# Antibody mutations at an acidic site on D-alanyl carrier protein

A surface crowded with carboxylates is costly to cover, because each one that loses its water needs another partner. This site on the D-alanyl carrier protein of Bacillota spreads aspartates and glutamates across helices and loops, with few nonpolar side chains between them. The binder is an antibody Fv, numbered sequentially along each chain. Every structure here, like every gain, loss or neutral effect, is a computational estimate rather than a measurement.

Target: MEEKILAILEELCGDEVVREDLDINLTEEDLLDSLDYAELLTEIESAFGIVISPSEVAREDMDTPNKIIAQVKKRLTQ

Starting Fv: VH: QVQLVQSGAEVKKPGASVKVSCKAFGYGSTLLLIHWVRQAPGQGLEWVGWIVSSTGNTNYAQKFQGRVTMTRDTSISTAYMELSRLRSDDTAVYYCARLEKGPGHAAIWGQGTMVTVSS VL: DIQMTQSPSSVSASVGDRVTIACRASESISSFLNWYQQRPGKAPQLLIYAASNLLSGVPSRFSGSGSGTDFTLTINSLQPEDFATYYCQQHKSSPYTFGGGTKLEIK

Modelled complex:
Amino acid sequence: MEEKILAILEELCGDEVVREDLDINLTEEDLLDSLDYAELLTEIESAFGIVISPSEVAREDMDTPNKIIAQVKKRLTQ
Amino acid sequence: QVQLVQSGAEVKKPGASVKVSCKAFGYGSTLLLIHWVRQAPGQGLEWVGWIVSSTGNTNYAQKFQGRVTMTRDTSISTAYMELSRLRSDDTAVYYCARLEKGPGHAAIWGQGTMVTVSS
Amino acid sequence: DIQMTQSPSSVSASVGDRVTIACRASESISSFLNWYQQRPGKAPQLLIYAASNLLSGVPSRFSGSGSGTDFTLTINSLQPEDFATYYCQQHKSSPYTFGGGTKLEIK
């Protein structure tokens, strides 16, 4: 699960830093813009069968690799 | 337009330390992920490491482990690289850079800081 | 560490020529490959990111191709301002190693 999320993030952000610093703020570091974020949600649905609506979760709760992993993990255990 | 402005040239003796600064200026003047790259006279580019502005976390090339320290002060949009126990083969121009890919994202390099290590 | 092998190390060419510069990675870097131009006494400048994407403002005579381990930078119809040193850099895995550079000189 975590490896799939990190692979998606590495591809979208274009840098392996997302694997090296799981608390890197992807928005503040300008690594994940709003188009990338929309694609992230699509890739999560494709990989895990989970739909995360932008209106359902604040962007700030999805702005680091650790937060994204936590959101997906939470939904997989429900 | 963001610019990265580095501190001035330094002349050091072997065994000393040097601390180079890199300040971001202009619209959107956050540091972001800052890389440090050096170039010895007449030689190619060599990656030293990066610092993540949002966390302060660092990643150094193995050859610099134990001699390099990268820090930043986000309140003044400034990154620092300190290199200790200098030797003559550390003579180089040291660049800071924002190298991240992204739509509309421009790679930005500082002007470089010449560090000369001589006895 | 991923080794980046760049060839040729230098090339002499005339204005109007087509030049191709090669870069090979010691293991797959997918498309995490940048190309930089460096003029004498200046900082490097990004030309191409993600192997093939031209940075805004870079002339269309520059192009990049490749993925995995083998990459090329091509300059069609060289201009006087293109005489510089060119570097590839991988950013798939730290350390983010550079190629050794290709110096493009006027013939």

Each variant is built on the parent sequence, the best design up to that point.

## Heavy-chain T55H, light-chain H91I/S93D

Heavy-chain Thr55 hydrogen-bonds to target Asp21, light-chain His91 bonds to the backbone of target Gly14, and light-chain Ser93 grazes target Glu16. Following these mutations, the complex shows greatly impaired predicted binding. No reliable pose emerges; lost hydrogen bonds and an added negative charge may both contribute.

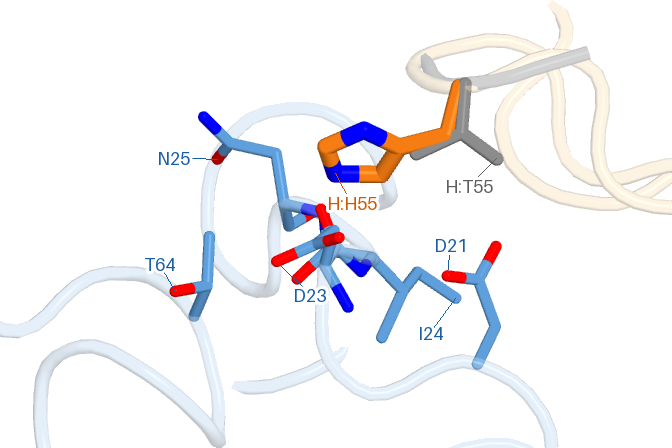
Heavy-chain T55H is overlaid on the parent pose near target Asp21 and Asp23, with the old side chain gray, the new one orange and target residues blue. In every panel, a dashed line is a polar contact in that particular model; the text counts only contacts that most of the models share.

## Heavy-chain L33A, light-chain S94K

Heavy-chain Leu33 rests against target Val17, and the light-chain Ser94 backbone bonds to target Glu16. For this pair, the computed verdict is strongly unfavorable. The variant cannot be placed with confidence, possibly because alanine is too short to cover a scarce nonpolar patch.

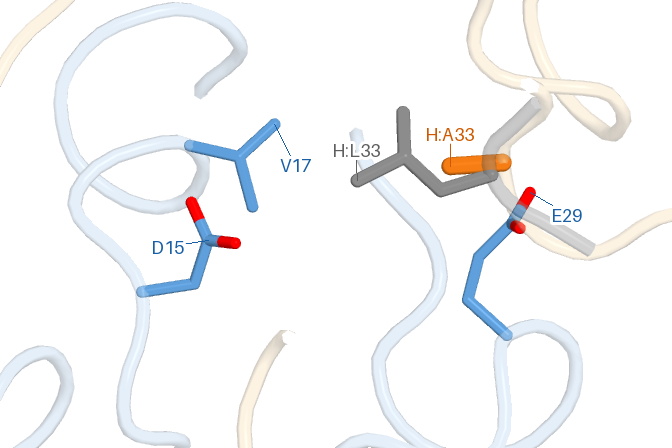
Heavy-chain L33A is overlaid on the parent pose beside target Val17 and Glu29.

## Heavy-chain N59H, light-chain K92R/Y96F

Heavy-chain Asn59 brushes target Glu16 and Glu20. Light-chain Lys92 pairs with target Glu10, and light-chain Tyr96 hydrogen-bonds to target Asp15. The variant is predicted to perform far worse than the parent sequence. Its geometry is uncertain, but removing the tyrosine hydroxyl could leave Asp15 short of a donor.

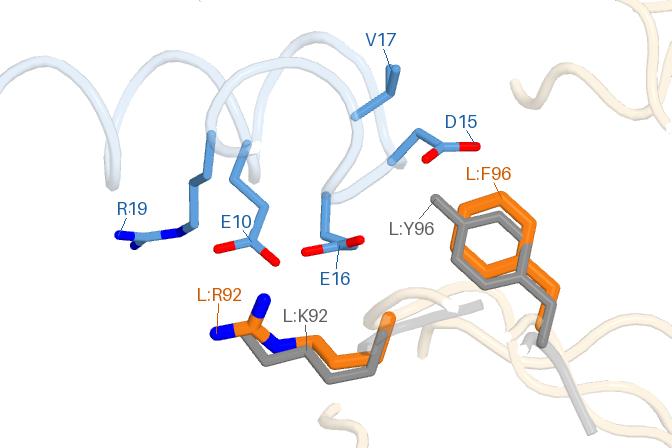
Light-chain Y96F/K92R is overlaid on the parent pose with target Glu10, Asp15 and Glu16.

## Heavy-chain S54Y/H105R, light-chain F32H

Heavy-chain Ser54 hydrogen-bonds to target Glu29 and the Asn25 backbone, while heavy-chain His105 has no lasting contact. Light-chain Phe32 lies against target Glu10 and Gly14. What this variant does to modelled binding is reduce it sharply. No dependable pose results; tyrosine may be too bulky for the serine's niche.

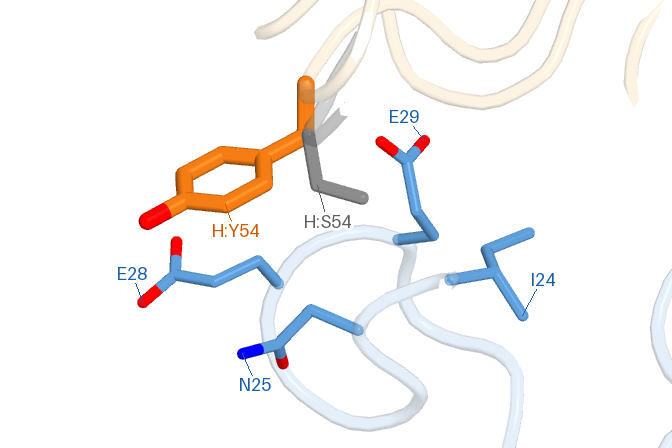
Heavy-chain S54Y is shown with target Asn25, Glu28 and Glu29.

## Heavy-chain L32G/N57K

These mutations replace Leu32, which leans on target Glu29 and Asp30, and Asn57, which hydrogen-bonds to target Asp21. The predicted outcome is essentially no change, so the starting Fv remains the parent. Lys57 bonds to the target Glu20 backbone, and heavy-chain Arg98 gains a salt bridge to Asp30, perhaps offsetting the contacts given up.

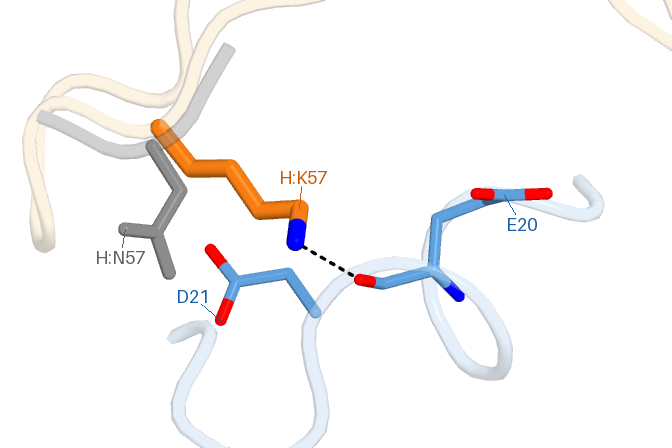
Heavy-chain N57K is shown with target Glu20 and Asp21.

## Heavy-chain E100L/P103H/A106L

In CDR-H3, Pro103 grazes target Asp33, while Glu100 and Ala106 make no persistent contact. Following these mutations, computed binding is about unchanged, and the parent stays. His103 hydrogen-bonds to target Asp36, a contact that may only repay the cost of displacing water.

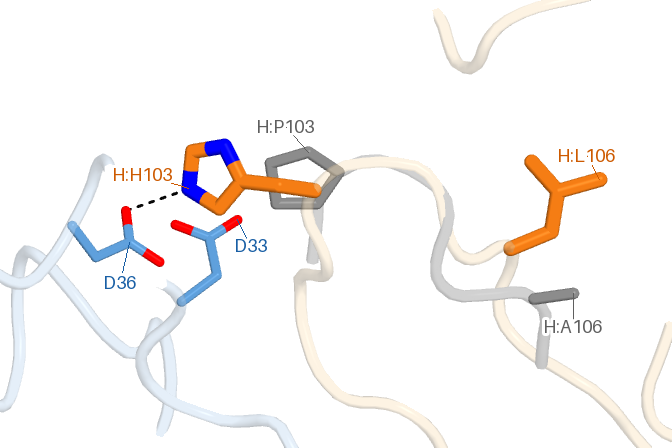
Heavy-chain P103H/A106L is shown with target Asp33 and Asp36.

## Heavy-chain L99N, light-chain F32R/Y96K

Heavy-chain Leu99 has no regular target partner. Light-chain Phe32 covers target Glu10 and Gly14, and light-chain Tyr96 bonds to target Asp15. The predicted binding verdict is favorable, and this variant becomes the parent sequence.

Asn99 hydrogen-bonds to target Asp15, Arg32 forms salt bridges with target Glu10 and Glu11, and Lys96 with target Asp15 and Glu16. Light-chain His91 and Lys92 lose their bonds to the target. Cations plausibly suit this carboxylate cluster better than aromatic rings do, although no mutation is tested alone.

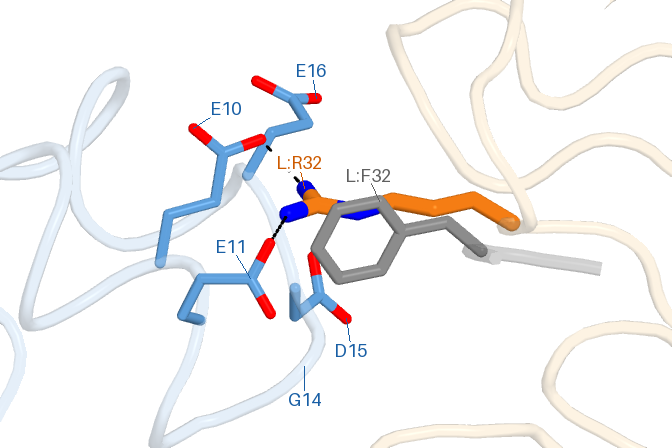
Light-chain F32R is shown with target Glu10, Glu11 and Gly14.

## Heavy-chain L33I/V52N/S54Y

Leu33 contacts target Val17, Val52 sits against target Asp21, Ile24 and Glu29, and Ser54 bonds to target Asn25 and Glu29. The variant is expected to perform far worse than the parent. Its placement is unresolved; tyrosine may again crowd the site, and the other mutations could disturb nonpolar packing.

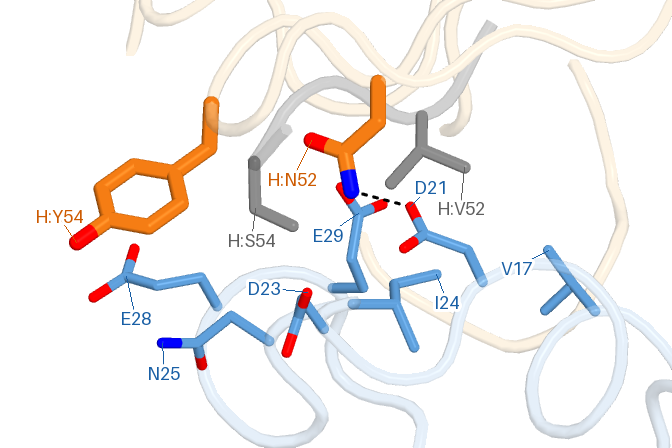
Heavy-chain S54Y/V52N is shown with target Ile24, Asn25 and Glu29.

## Heavy-chain W50Y/V52H/K101N

Trp50 covers target Val17 and Glu20, Val52 meets target Ile24, and Lys101 pairs with target Asp33. The effect on predicted binding is a large reduction. No trustworthy pose is found, though poorer hydrophobic cover and a lost positive charge are plausible causes.

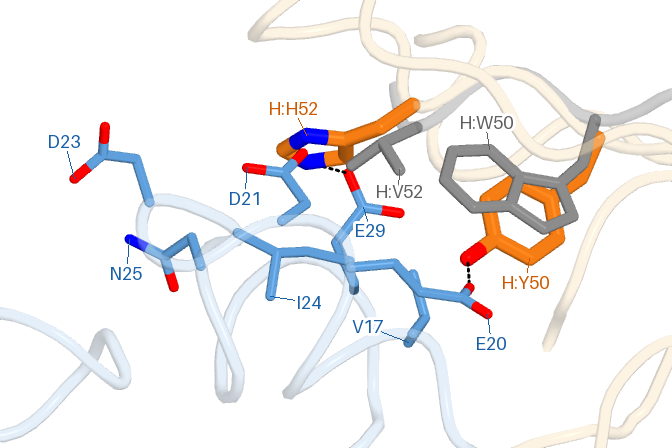
Heavy-chain V52H/W50Y is shown with target Val17, Glu20 and Ile24.

## Heavy-chain L32G/A106L, light-chain S31N

Of the residues replaced, only heavy-chain Leu32 steadily touches the target, at Glu29 and Asp30. The computed outcome is an improvement, and all three mutations are carried forward.

Heavy-chain Arg98 pairs with target Asp30, while heavy-chain Thr30 and Trp50 gain hydrogen bonds to the target's Glu28 backbone and Glu20, respectively. The Arg98 bridge appears in both L32G variants, suggesting that glycine makes room for it. The earlier variant is neutral, however, so L32G cannot take sole credit.

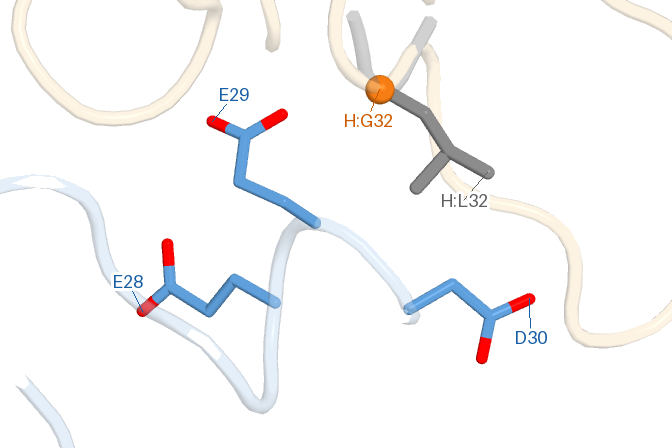
Heavy-chain L32G is shown with target Glu28, Glu29 and Asp30.

## Heavy-chain S54R/G104Y, light-chain S94E

Heavy-chain Ser54 bonds to target Asn25 and Glu29, heavy-chain Gly104 lacks a stable contact, and light-chain Ser94 now bonds to target Glu20. Following these mutations, the complex shows severely impaired predicted binding. Its arrangement is uncertain; arginine may not fit despite its complementary charge, and Glu94 could repel Glu20.

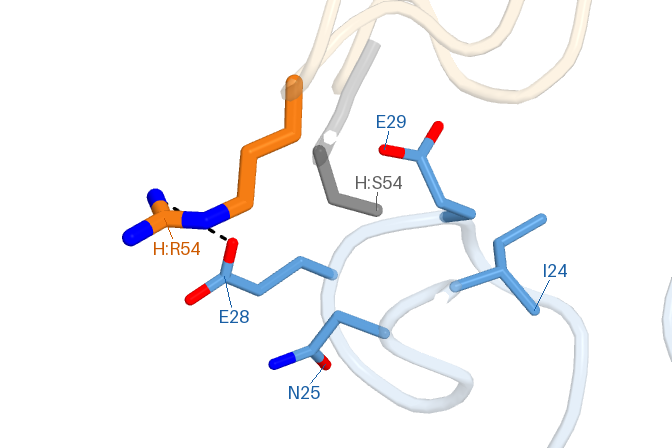
Heavy-chain S54R is shown with target Asn25, Glu28 and Glu29.

## Heavy-chain P103H/A107S

Neither Pro103 nor Ala107 holds a target contact in this parent. For this pair, the modelled verdict is favorable, and both mutations join the parent sequence. The new residues do not engage the target steadily either. Heavy-chain Asn99 switches from target Asp15 to the Asp30 backbone, and the heavy-chain Lys101 backbone also bonds to Asp30. An indirect adjustment of CDR-H3 may explain the gain.

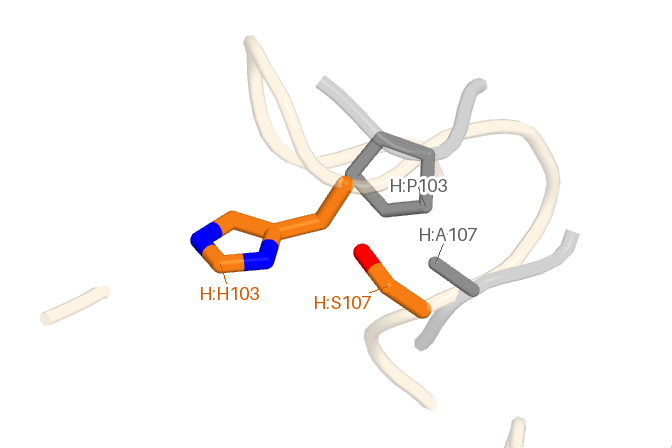
Heavy-chain P103H/A107S is shown with no target residue close enough to draw.

## Heavy-chain V52I/S54T, light-chain R32Q

Heavy-chain Val52 contacts target Asp21 and Ile24, heavy-chain Ser54 bonds to target Asn25 and Glu29, and light-chain Arg32 bridges target Glu10 and Glu11. The variant is predicted to perform far worse than the parent. Ile52 and Thr54 preserve the local contacts, but Gln32 only skims target Gly14. Loss of the arginine's salt bridges is a likely contributor.

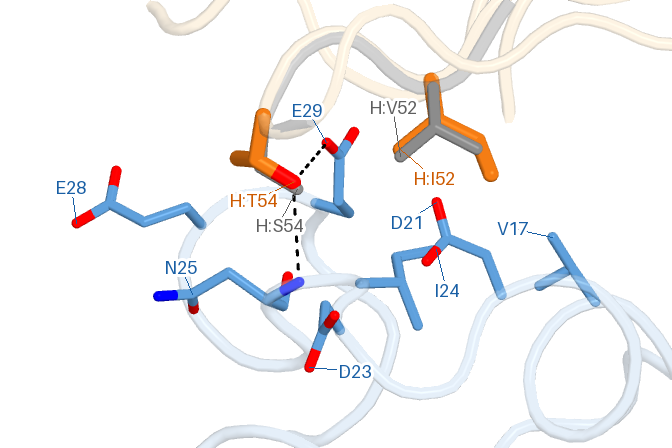
Heavy-chain S54T/V52I is shown with target Val17, Ile24, Asn25 and Glu29.

## Heavy-chain T30A/T55I, light-chain S93R

Heavy-chain Thr30 bonds to the target Glu28 backbone and heavy-chain Thr55 to target Asp21, while light-chain Ser93 brushes target Glu16. What the variant does to computed binding is reduce it greatly. The new residues make only glancing contacts, and heavy-chain Ser54 loses target Asn25. Removing the threonine hydroxyls probably loosens this edge of the interface.

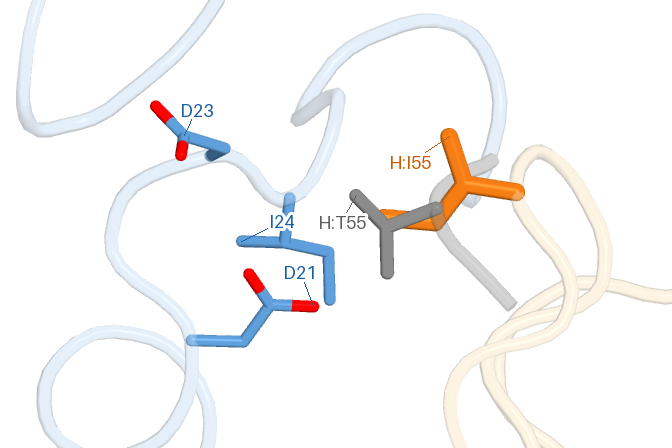
Heavy-chain T55I is shown with target Asp21, Asp23 and Ile24.

## Heavy-chain S54T, light-chain S94K

The mutations replace heavy-chain Ser54, bonded to target Asn25 and Glu29, and light-chain Ser94, bonded to target Glu20. The predicted outcome is a decline, and the parent stays. Thr54 keeps the serine's bonds. Lys94 gains a salt bridge to Glu20 as light-chain Lys96 loses its own, so the lysines may compete, though a cost from threonine's extra methyl cannot be excluded.

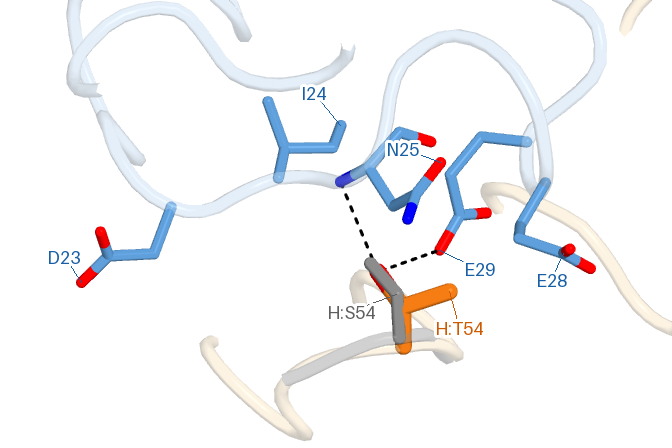
Heavy-chain S54T is shown with target Asn25, Glu28 and Glu29.

## Heavy-chain L32G/L99N/P103H/A106L/A107S, light-chain S31N/F32R/Y96K

These accumulated mutations give the best design, which has a confidently modelled interface and far better predicted binding than the starting Fv.

Final Fv: VH: QVQLVQSGAEVKKPGASVKVSCKAFGYGSTLGLIHWVRQAPGQGLEWVGWIVSSTGNTNYAQKFQGRVTMTRDTSISTAYMELSRLRSDDTAVYYCARNEKGHGHLSIWGQGTMVTVSS VL: DIQMTQSPSSVSASVGDRVTIACRASESISNRLNWYQQRPGKAPQLLIYAASNLLSGVPSRFSGSGSGTDFTLTINSLQPEDFATYYCQQHKSSPKTFGGGTKLEIK

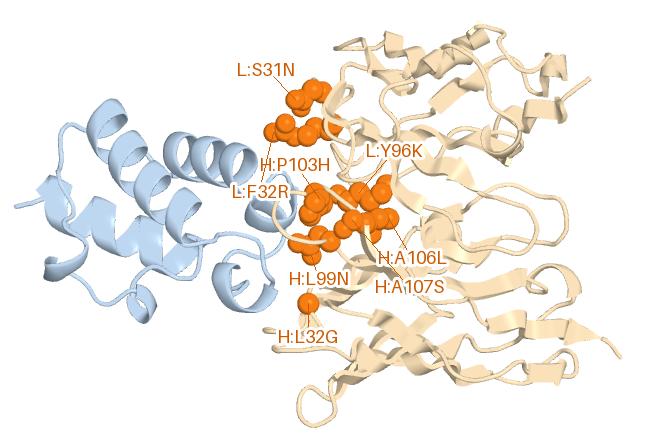
The final complex shows the target in pale blue and the binder in pale orange, with side chains that differ from the start as orange spheres.

The predictions favor cations placed where they reach particular carboxylates. In the final model, light-chain Arg32 pairs with target Glu10 and Glu11, light-chain Lys92 again with Glu10, and light-chain Lys96 with target Glu16 and Glu20. Heavy-chain Arg98 and Lys101 pair with target Asp30 and Asp36, respectively.

They also favor keeping nonpolar heavy-chain Leu33, Trp50 and Val52 over target Val17 and Ile24. Around this patch, compact polar side chains supply hydrogen bonds: heavy-chain Thr30, Ser54, Thr55, Asn57 and Asn99, and light-chain Ser94.

Because the mutations come in groups, the cautions are inferences. The predictions disfavor enlarging heavy-chain Ser54, removing the hydroxyls at heavy-chain positions 30 and 55, shrinking the nonpolar patch or making it polar, neutralizing light-chain Arg32, and placing either charge at light-chain position 94. Even on this acidic surface, added positive charge appears useful only where it has room and an available partner.